Side-chain replacements in an antibody Fv against an archaeal Roadblock/LAMTOR2 domain-containing protein

Target sequence: MLERLMGALCAVPGVEQSYIIDDLGTIISSVGDVGFIPSTSMLGLIVNQATESAKVTGIGIVEEIWLEGEKRTIIDRLRTDLLLILEGRGGQLGRWRYAIESCRESVESLC

Starting Fv: VH: EVHLVESGGALVKPGGSLKLSCAASGFTFSKYPMSWVRQTPDKRLEWVATILHGDGPTYYPDSVKGQFTISRDNAKNTLYLQMSSLKSEDTAMYYCSIYTKYGLDYWGQGTSVTVSS VL: DVLMTQTPLSLPVSLGDQASISCKSSQSLLRSSGSSSLEWYLQKPGQSPKLLVYKASNRLSGVPDRFSGSGSGTDFTLKISRVEAEDLGTYYCFQTSIYTDAFGGGTKLEIK

Predicted starting complex, target first:
């Protein structure tokens, strides 16, 4: 069932990969291209740097990280110990965020 | 405790329609994907519909696609199955069930649908 | 759709025997997590199905340790090391994929 929820996220225009990792770097679920391997150490580095920057600037807990370039990556704090990641090209950031919000409770409950 | 009660099962003629309901309590209804599973007289279990959240997405096997429609009303904690163009092969006990991280973890007692001339 | 083939259809046993039930999938159930998306259910007469094993080998809380699920990918087995009267009924394997779910045809565990 978790794979079906993650597959529904991949149906959103522009999304090529959807995956969940835990705080140990374990892949909980991953849907997208065959042979895709998430860079979990790089994601950990990005989240740690954003967390330290948020602490220094006083904005509070980092809930979302958006990396917009030639490709897009969204890193969402699904739970204290879980990250939900969407990666791809094109589409619209707002539609990606709406899709995550629409399924958040179900995805979290199945993890 | 999780409690599921199916209703709306009946004897109907071929080509008829029927709407099943599943009243749910004891959990946060909107958090969990839900399914209808039927058991035919030969004791085979068949998955017939899944709804993930709110207004969908929805999923069906090819055998009932376009014939059955799953929906849910989160305000009433109720799951529905609209069945149309019923055939004798649709005769079964219909169960509603909840997907948890373990699987189809909670089931109702079922409601009986008979399609007969 | 994924085809689930379950054998045997009927498994007559004496109490205390070992029982072994096979389930084969037409497609690999191995997921990116490294686990296989296969469950085992028991339906006792007059009852709804009950989940016993998830992710091929994990027992639900309250399921006795005489139940053992194994396998990966396409081939799966449920073993009962010493059958008790409460174990009698019909066993089903089940899979959830991205688009479809499917049950095996069932195995009736019954007394000789």
């Amino acid at each position: 069932m978790l794979e079906r929820l993650m597959g529904a996220l991949c149906a959103v225009p522009g999304v090529e990969q959807s995956y969940i990792i835990d705080d140990l770097g374990t892949i909980i679920s991953s849907v997208g291209d065959v042979g895709f391997i998430p860079s979990t150490s790089m994601l950990g580095l990005i989240v740690n740097q954003a967390t330290e920057s948020a602490k220094v600037t006083g904005i509070g807990i980092v809930e979302e990280i958006w990396l917009e370039g030639e490709k897009r990556t969204i890193i969402d704090r699904l739970r204290t110990d879980l990250l939900l990641i969407l990666e791809g090209r094109g589409g619209q950031l707002g539609r990606w965020r709406y899709a995550i919000e629409s399924c958040r409770e179900s995805v979290e409950s199945l993890c | 405790e999780v409690h599921l009660v199916e209703s709306g099962g009946a004897l109907v003629k071929p080509g008829g329609s029927l709407k099943l309901s599943c009243a749910a309590s004891g959990f946060t209804f909107s958090k969990y994907p839900m399914s209808w599973v039927r058991q035919t007289p030969d004791k085979r279990l068949e998955w017939v519909a899944t709804i993930l959240h709110g207004d969908g997405p929805t999923y069906y096997p090819d055998s009932v696609k376009g014939q059955f429609t799953i929906s849910r009303d989160n305000a009433k904690n109720t799951l529905y199955l609209q069945m149309s163009s019923l055939k004798s092969e649709d005769t079964a006990m219909y169960y509603c069930s909840i997907y948890t991280k373990y699987g189809l973890d909670y089931w109702g007692q079922g409601t009986s649908v008979t399609v007969s001339s | 759709d994924v085809l689930m083939t379950q054998t045997p259809l009927s498994l007559p046993v004496s109490l205390g025997d070992q029982a072994s039930i096979s389930c084969k999938s037409s497609q690999s159930l191995l997921r990116s997590s490294g686990s296989s998306s296969l469950e085992w259910y028991l339906q006792k007469p007059g009852q709804s199905p009950k989940l016993l094993v998830y992710k091929a080998s994990n027992r639900l809380s309250g399921v006795p340790d005489r139940f053992s699920g194994s396998g990966s990918g396409t081939d799966f087995t449920l073993k009962i090391s010493r059958v008790e009267a409460e174990d009698l009924g019909t066993y089903y394997c089940f899979q959830t994929s991205i688009y479809t779910d499917a049950f095996g045809g069932g195995t009736k565990l019954e007394i000789k």

The site joined the target's N-terminal helix, its C-terminal helix and the strand spanning I28 to V31. Residues are numbered sequentially along each chain, and those of the antibody are marked heavy or light. At the start, CDR-H1 lay along the C-terminal helix, while CDR-H2 and CDR-L3 surrounded target R4, which formed a salt bridge with light D101. CDR-H3 covered target M1 and L110, and CDR-L1 reached target E3 and S30. All structures and binding changes described here came from computation, and none was checked by experiment.

1. Heavy S30->A + heavy K31->Y + heavy P57->A was predicted to be severely damaging relative to the starting design. In CDR-H1, Y31 lay against target E105 and kept the backbone hydrogen bond to S106, but lacked lysine's positive charge, which may matter beside a glutamate. The alanines lost faint contacts with target E105, S106 and A8, and heavy H53 shifted from target S102 to S106.

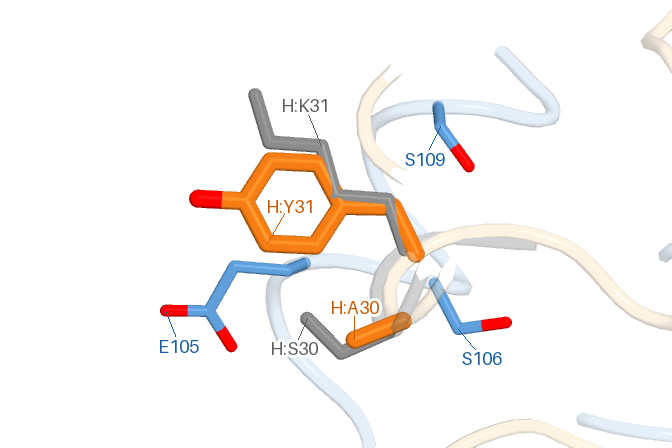
Heavy K31->Y and S30->A near target E105, S106 and S109, with old side chains gray, new ones orange and target residues blue. Only one of the repeated predictions is pictured each time, with dashes for its possible hydrogen bonds; a bond that most other predictions lack is treated as absent in the text.

2. Heavy K31->R + heavy L52->Y + light I98->A was expected to give a much weaker binder, and no reliable complex emerged. Heavy L52 in CDR-H2 had rested on target R4 and L5, and light I98 in CDR-L3 on E3 and V31. Enlarging one and shortening the other could have spoiled the fit, but the replacements could not be judged separately.

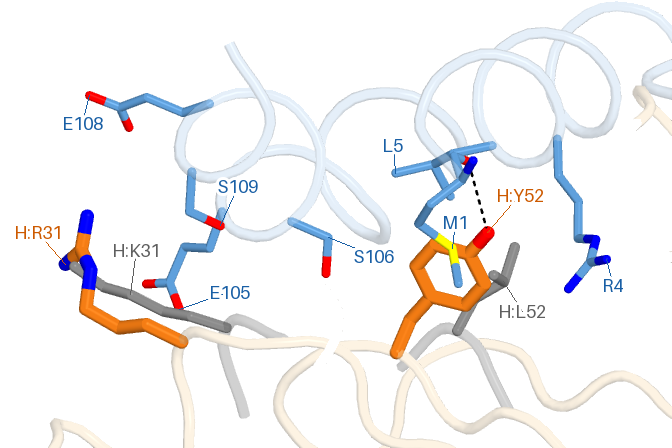
Heavy L52->Y and K31->R with target R4, L5, E105 and S106.

3. For heavy Y32->W + heavy Y59->V + light I98->F, the prediction was also severely damaging, with the binding arrangement left uncertain. Heavy Y32 had covered target S109, and heavy Y59 in CDR-H2 had flanked R4. Valine offers no ring to lie along an arginine, and the larger aromatics at the other positions may have been hard to accommodate.

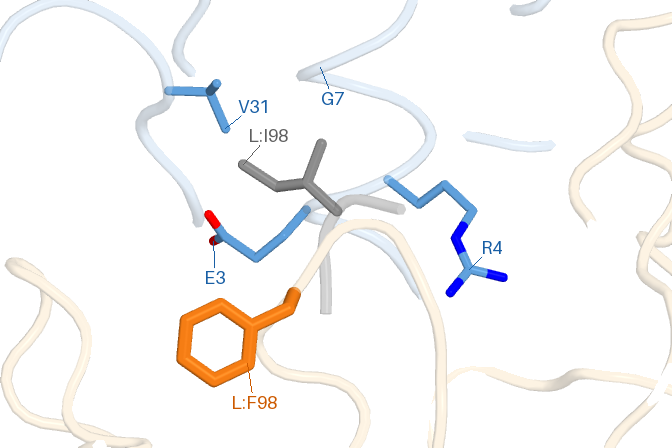
Light I98->F, overlaid on the earlier complex, with target E3, R4, G7 and V31.

4. Heavy S30->R + light T100->S was predicted to be advantageous and became the best design so far. Heavy R30 only grazed target E105 and S106, as serine had, and light S100 kept the backbone hydrogen bond to R4. The contacts did not explain the gain, although added positive charge near E105 may have contributed.

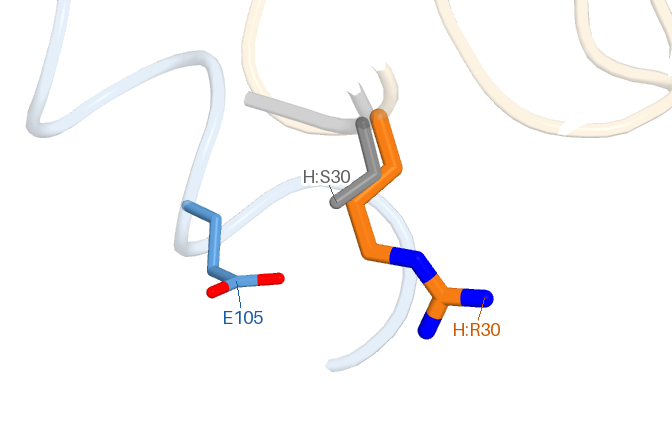
Heavy S30->R beside target E105.

5. Heavy H53->E + light I98->L + light Y99->S was expected to bind far more weakly than variant 4 and yielded no dependable structure. Heavy H53 in CDR-H2 had leaned on target S102 and C103, so glutamate there would bring negative charge toward a helix that already carries E105. Light Y99 had only brushed target R4.

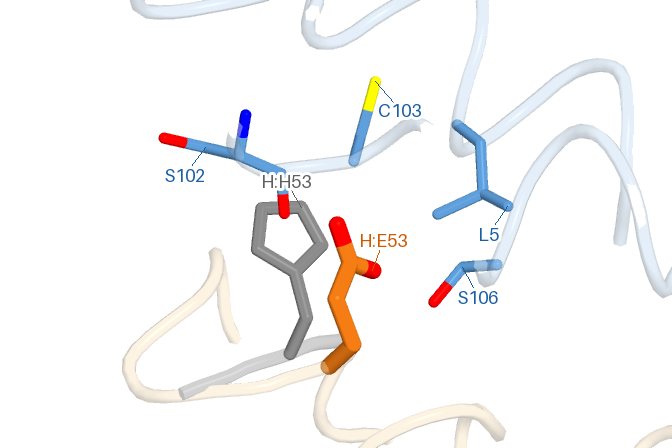
Heavy H53->E with target L5, S102, C103 and S106.

6. With heavy K31->R + light I98->L + light Y99->T, the Fv was expected to be a stronger binder, and it replaced variant 4 as the best design so far. Heavy R31 kept lysine's contacts and added a salt bridge to target E105 and hydrogen bonds to the E105 backbone and S109. Arginine's broad guanidinium group can serve several acceptors at once, making it the likeliest contributor. Light L98 and T99 reproduced their predecessors' contacts. The presence of heavy R31 and light L98 here suggested that other replacements had burdened variants 2 and 5.

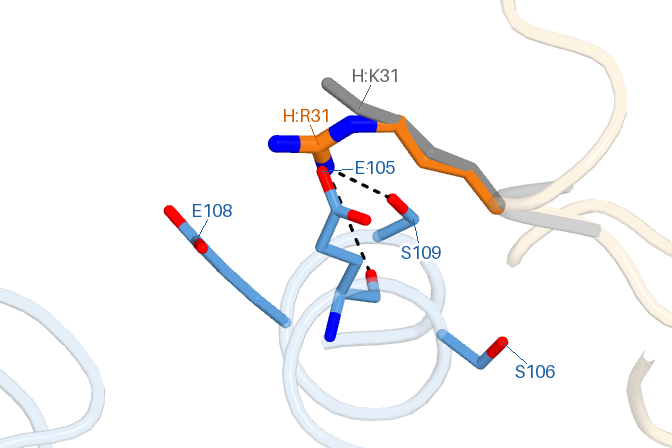
Heavy K31->R with target E105, S106, E108 and S109.

7. Heavy Y59->A + light S33->L + light L98->V was predicted to do severe damage compared with variant 6. Heavy A59 no longer reached target R4, and light V98 kept its backbone hydrogen bond but lost the packing against E3 and V31. Light L33 in CDR-L1 settled against target I27, I28 and S29, where serine had made little contact, but this apparently could not offset the shortened side chains.

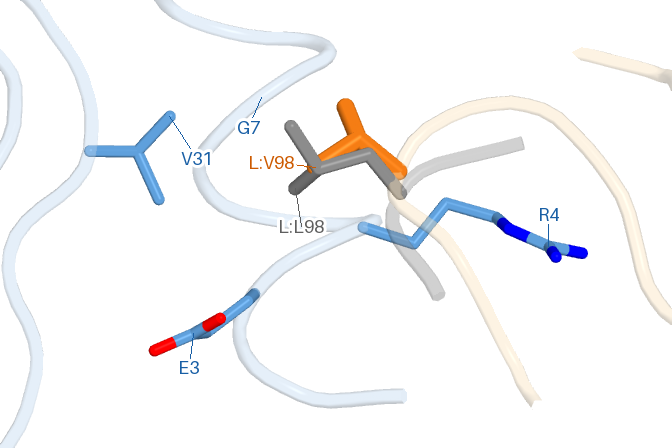
Light L98->V with target E3, R4, G7 and V31.

8. Heavy R31->K + light S100->P gave a variant expected to be a much weaker binder. Heavy K31 lost hold of target E105, leaving a backbone hydrogen bond to S109. Light P100 and S97 both lacked the earlier bonds to target R4, while light T96 left M1 and light L98 left E3. Heavy T50 gained contact with target M1, but the wider losses suggested that proline's rigid ring had distorted CDR-L3.

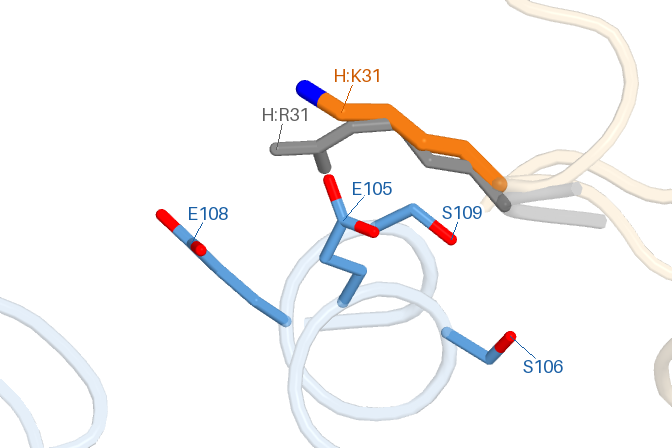
Heavy R31->K with target E105, S106, E108 and S109.

9. Light R31->P + light S33->N + light L98->F was predicted to be highly damaging. CDR-L1 came away from the target: light P31 lost E3, light N33 lost the faint touch on I27 and I28, and light S32 lost its hydrogen bond to the S30 backbone. Light F98 still met target E3 and R4 but not V31, so the larger side chain brought no better packing.

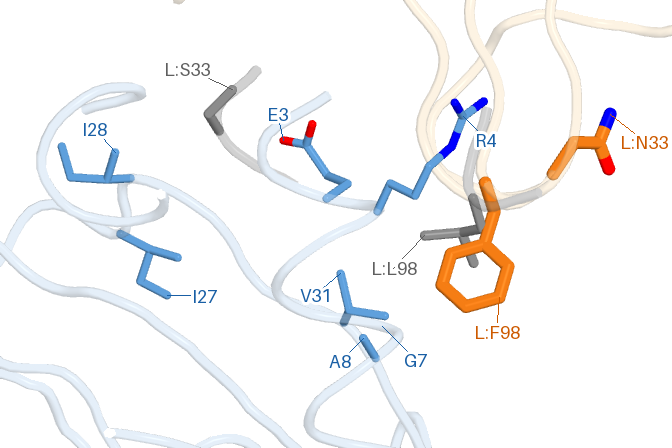
Light L98->F and S33->N with target E3, R4, I27, I28 and V31.

10. After heavy H53->S + light S97->I + light L98->E, far weaker binding was expected, and the Fv could not be placed reliably. Heavy H53 had by then been only loosely against target S102 and C103. Light E98 would put an acid beside target E3 and nonpolar V31, and bulky light I97 might disturb the backbone that had bonded to R4.

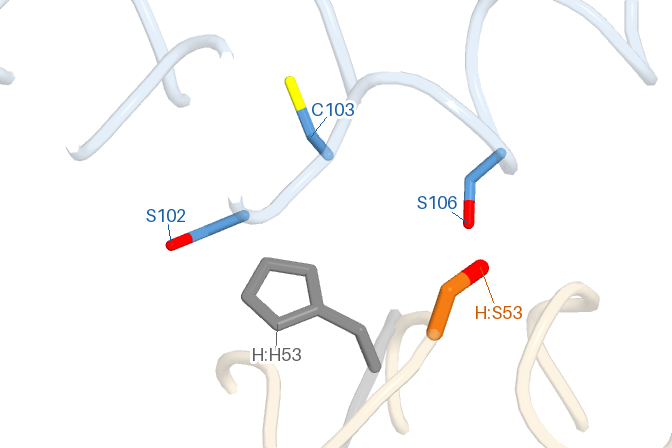
Heavy H53->S, overlaid on the earlier complex, with target S102, C103 and S106.

11. Heavy L52->K + light R31->N was predicted to be severely damaging, again without a trustworthy complex. Lysine would set a positive charge against target R4 and L5, where leucine had supplied a nonpolar surface. Asparagine would remove the long, basic side chain lying beside target E3. Either change could have been responsible.

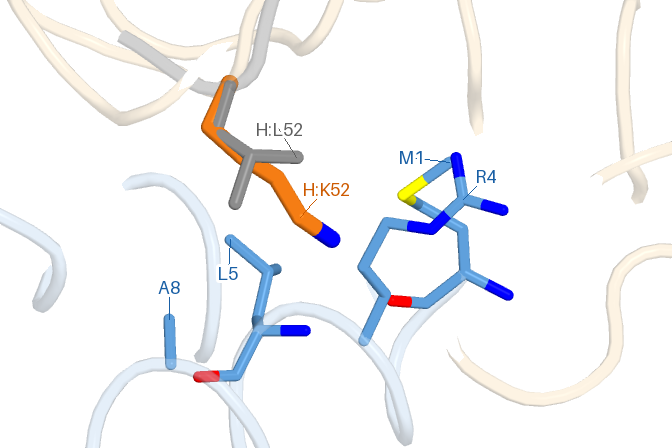
Heavy L52->K, overlaid on the earlier complex, with target M1, R4, L5 and A8.

12. Heavy H53->N + heavy G56->S + heavy D105->G was predicted to be advantageous over variant 6 and was carried forward. In place of histidine's loose contact, heavy N53 hydrogen-bonded to the backbone of target S102 and rested on S106, a fitting role for a compact amide. Heavy P33 also gained target L5, and heavy K101 gained C111. Heavy positions 56 (CDR-H2) and 105 (CDR-H3) had no lasting target contact before or after, though they may have helped indirectly.

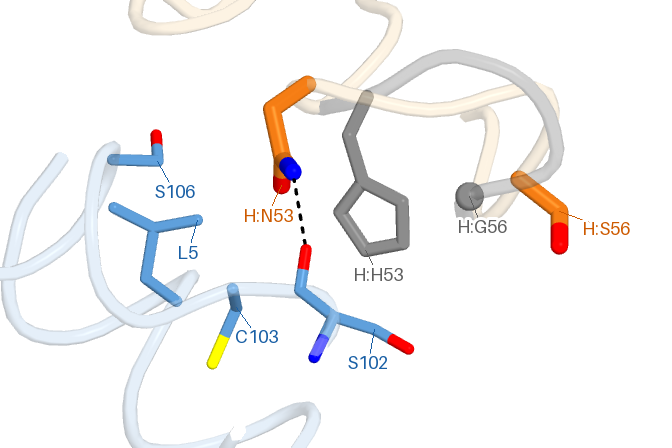
Heavy H53->N and G56->S with target L5, S102, C103 and S106.

13. Heavy N53->L + light T99->N + light S100->T was expected to be a far weaker binder than variant 12. Heavy L53 lay against target L5, C103 and S106 but could not make the bond to S102. Heavy R31 lost its hydrogen bonds to the target E105 backbone and S109, and heavy P33 lost L5. The backbone bond to target R4 passed from light position 100 to 99. A new salt bridge from light R31 to target E3 and contact between heavy L52 and target M1 apparently did not compensate.

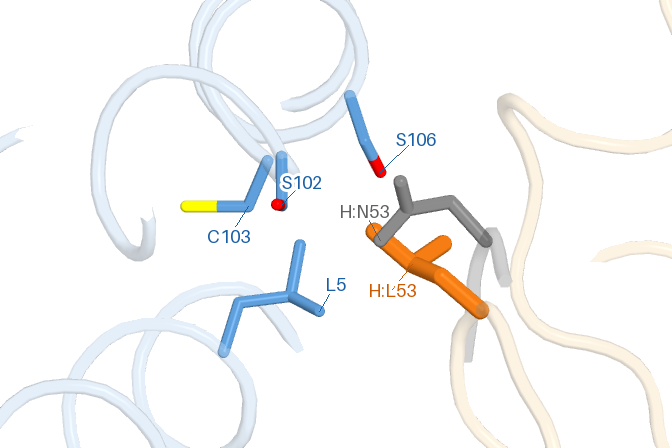
Heavy N53->L with target L5, S102, C103 and S106.

14. Heavy R30->S + heavy R31->K + heavy N53->H, which restored starting residues, was predicted to be damaging. In variant 12 both arginines had formed salt bridges with target E105, and neither serine nor lysine did so. The hydrogen bond to target S109 and the contact of heavy P33 with L5 also disappeared. Heavy H53 still bonded to the target S102 backbone and touched C103 and S106, which pointed to the lost arginines as the likelier cause.

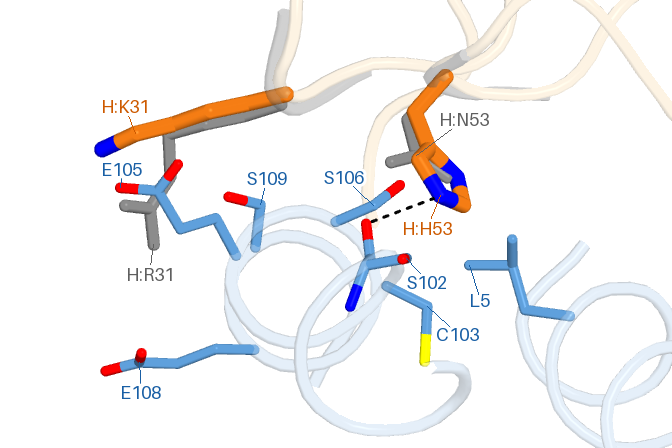
Heavy R31->K and N53->H with target S102, C103, E105, S106 and S109.

15. For heavy Y99->W + light T96->S + light D101->E, a weaker binder was expected. Heavy W99 in CDR-H3 still covered target M1, and light E101 kept the salt bridge to R4 while also lying against it. Light S96, lacking threonine's methyl group, only skimmed target M1 and R4, and light S32 lost its packing against S30. Looser packing may thus have outweighed the conserved charge pair.

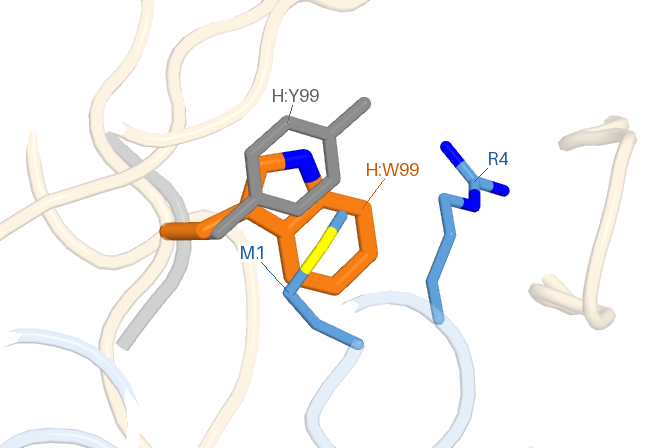
Heavy Y99->W with target M1 and R4.

16. Heavy Y99->L + heavy T100->I + light S100->E was predicted to be very damaging and produced no convincing complex. It removed the aromatic ring from target M1, enlarged a CDR-H3 residue that had grazed L110, and added an acid next to light D101 in the loop holding R4. Their individual effects remained unknown.

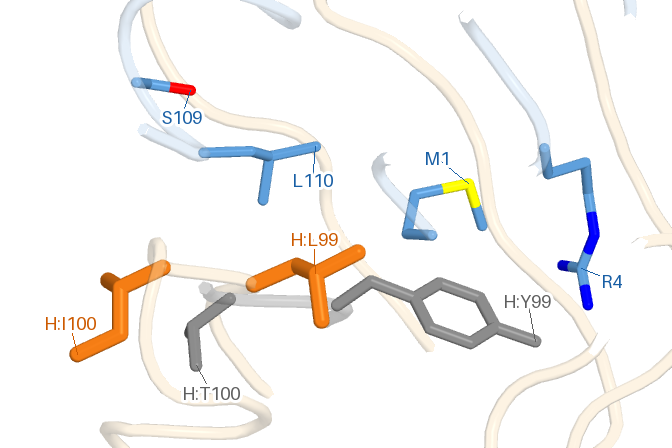
Heavy Y99->L and T100->I with target M1, R4, S109 and L110.

17. Heavy R31->I + heavy L52->M + light S100->E was expected to be a much weaker binder. Heavy I31 retained packing against target E105 and the backbone bond to S106, but its hydrocarbon side chain could supply none of arginine's polar interactions. Light E100 kept the backbone bond to target R4 without forming a salt bridge. Heavy M52 extended to target M1 and heavy N53 bonded to S106, while heavy P33 lost L5 and light L98 lost V31.

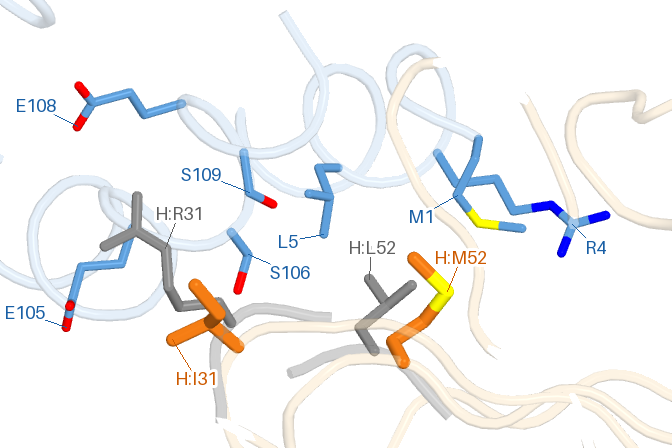
Heavy R31->I and L52->M with target M1, R4, L5, E105 and S109.

18. Heavy R31->S + heavy P33->I + heavy L52->W was predicted to be severely damaging, with no reliable placement on the target. Serine was probably too short to bridge target E105 and S109. Heavy P33 had nestled among target M1, L5 and L110, with heavy L52 sharing L5, so enlarging both may have overfilled the space between the helices.

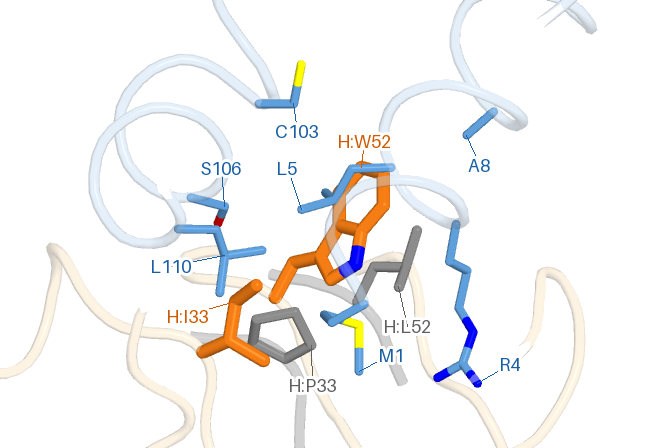
Heavy P33->I and L52->W with target M1, R4, L5 and L110.

Variant 12 was the best design overall. It was expected to be a much stronger binder than the starting Fv, and its interface was modelled with confidence. It carried heavy S30->R + K31->R + H53->N + G56->S + D105->G and light I98->L + Y99->T + T100->S.

Final Fv: VH: EVHLVESGGALVKPGGSLKLSCAASGFTFRRYPMSWVRQTPDKRLEWVATILNGDSPTYYPDSVKGQFTISRDNAKNTLYLQMSSLKSEDTAMYYCSIYTKYGLGYWGQGTSVTVSS VL: DVLMTQTPLSLPVSLGDQASISCKSSQSLLRSSGSSSLEWYLQKPGQSPKLLVYKASNRLSGVPDRFSGSGSGTDFTLKISRVEAEDLGTYYCFQTSLTSDAFGGGTKLEIK

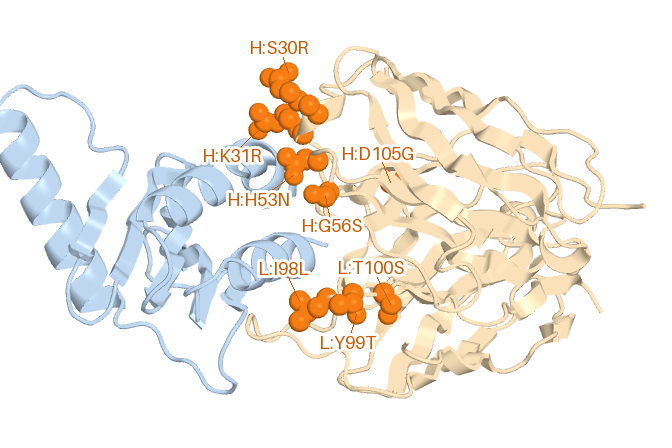
The final complex, with the target pale blue, the Fv pale orange and side chains that differ from the start shown as orange spheres.

Because replacements always came in groups, the preferences at single positions remained inferences. Along the target's C-terminal helix, the predictions favored arginines at heavy 30 and 31 to pair with E105, the latter also reaching S109, and a hydrogen-bonding side chain such as asparagine at heavy 53 for the S102 backbone. Between the helices, they favored keeping compact heavy P33 and nonpolar heavy L52, with heavy Y99 and light T96 against target M1.

Around target R4, the favored arrangement combined heavy Y59, acidic light D101 and backbone hydrogen bonds from light S97, L98 and S100. Leucine or isoleucine at light 98 spanned target E3 and V31, with light R31 beside E3. The predictions argued against variants that put proline into these light-chain loops, shortened heavy Y59, placed bulk or charge at heavy 52, or brought acids near target E3 or E105. They also disfavored gaining nonpolar contact at the expense of the polar network around target E105.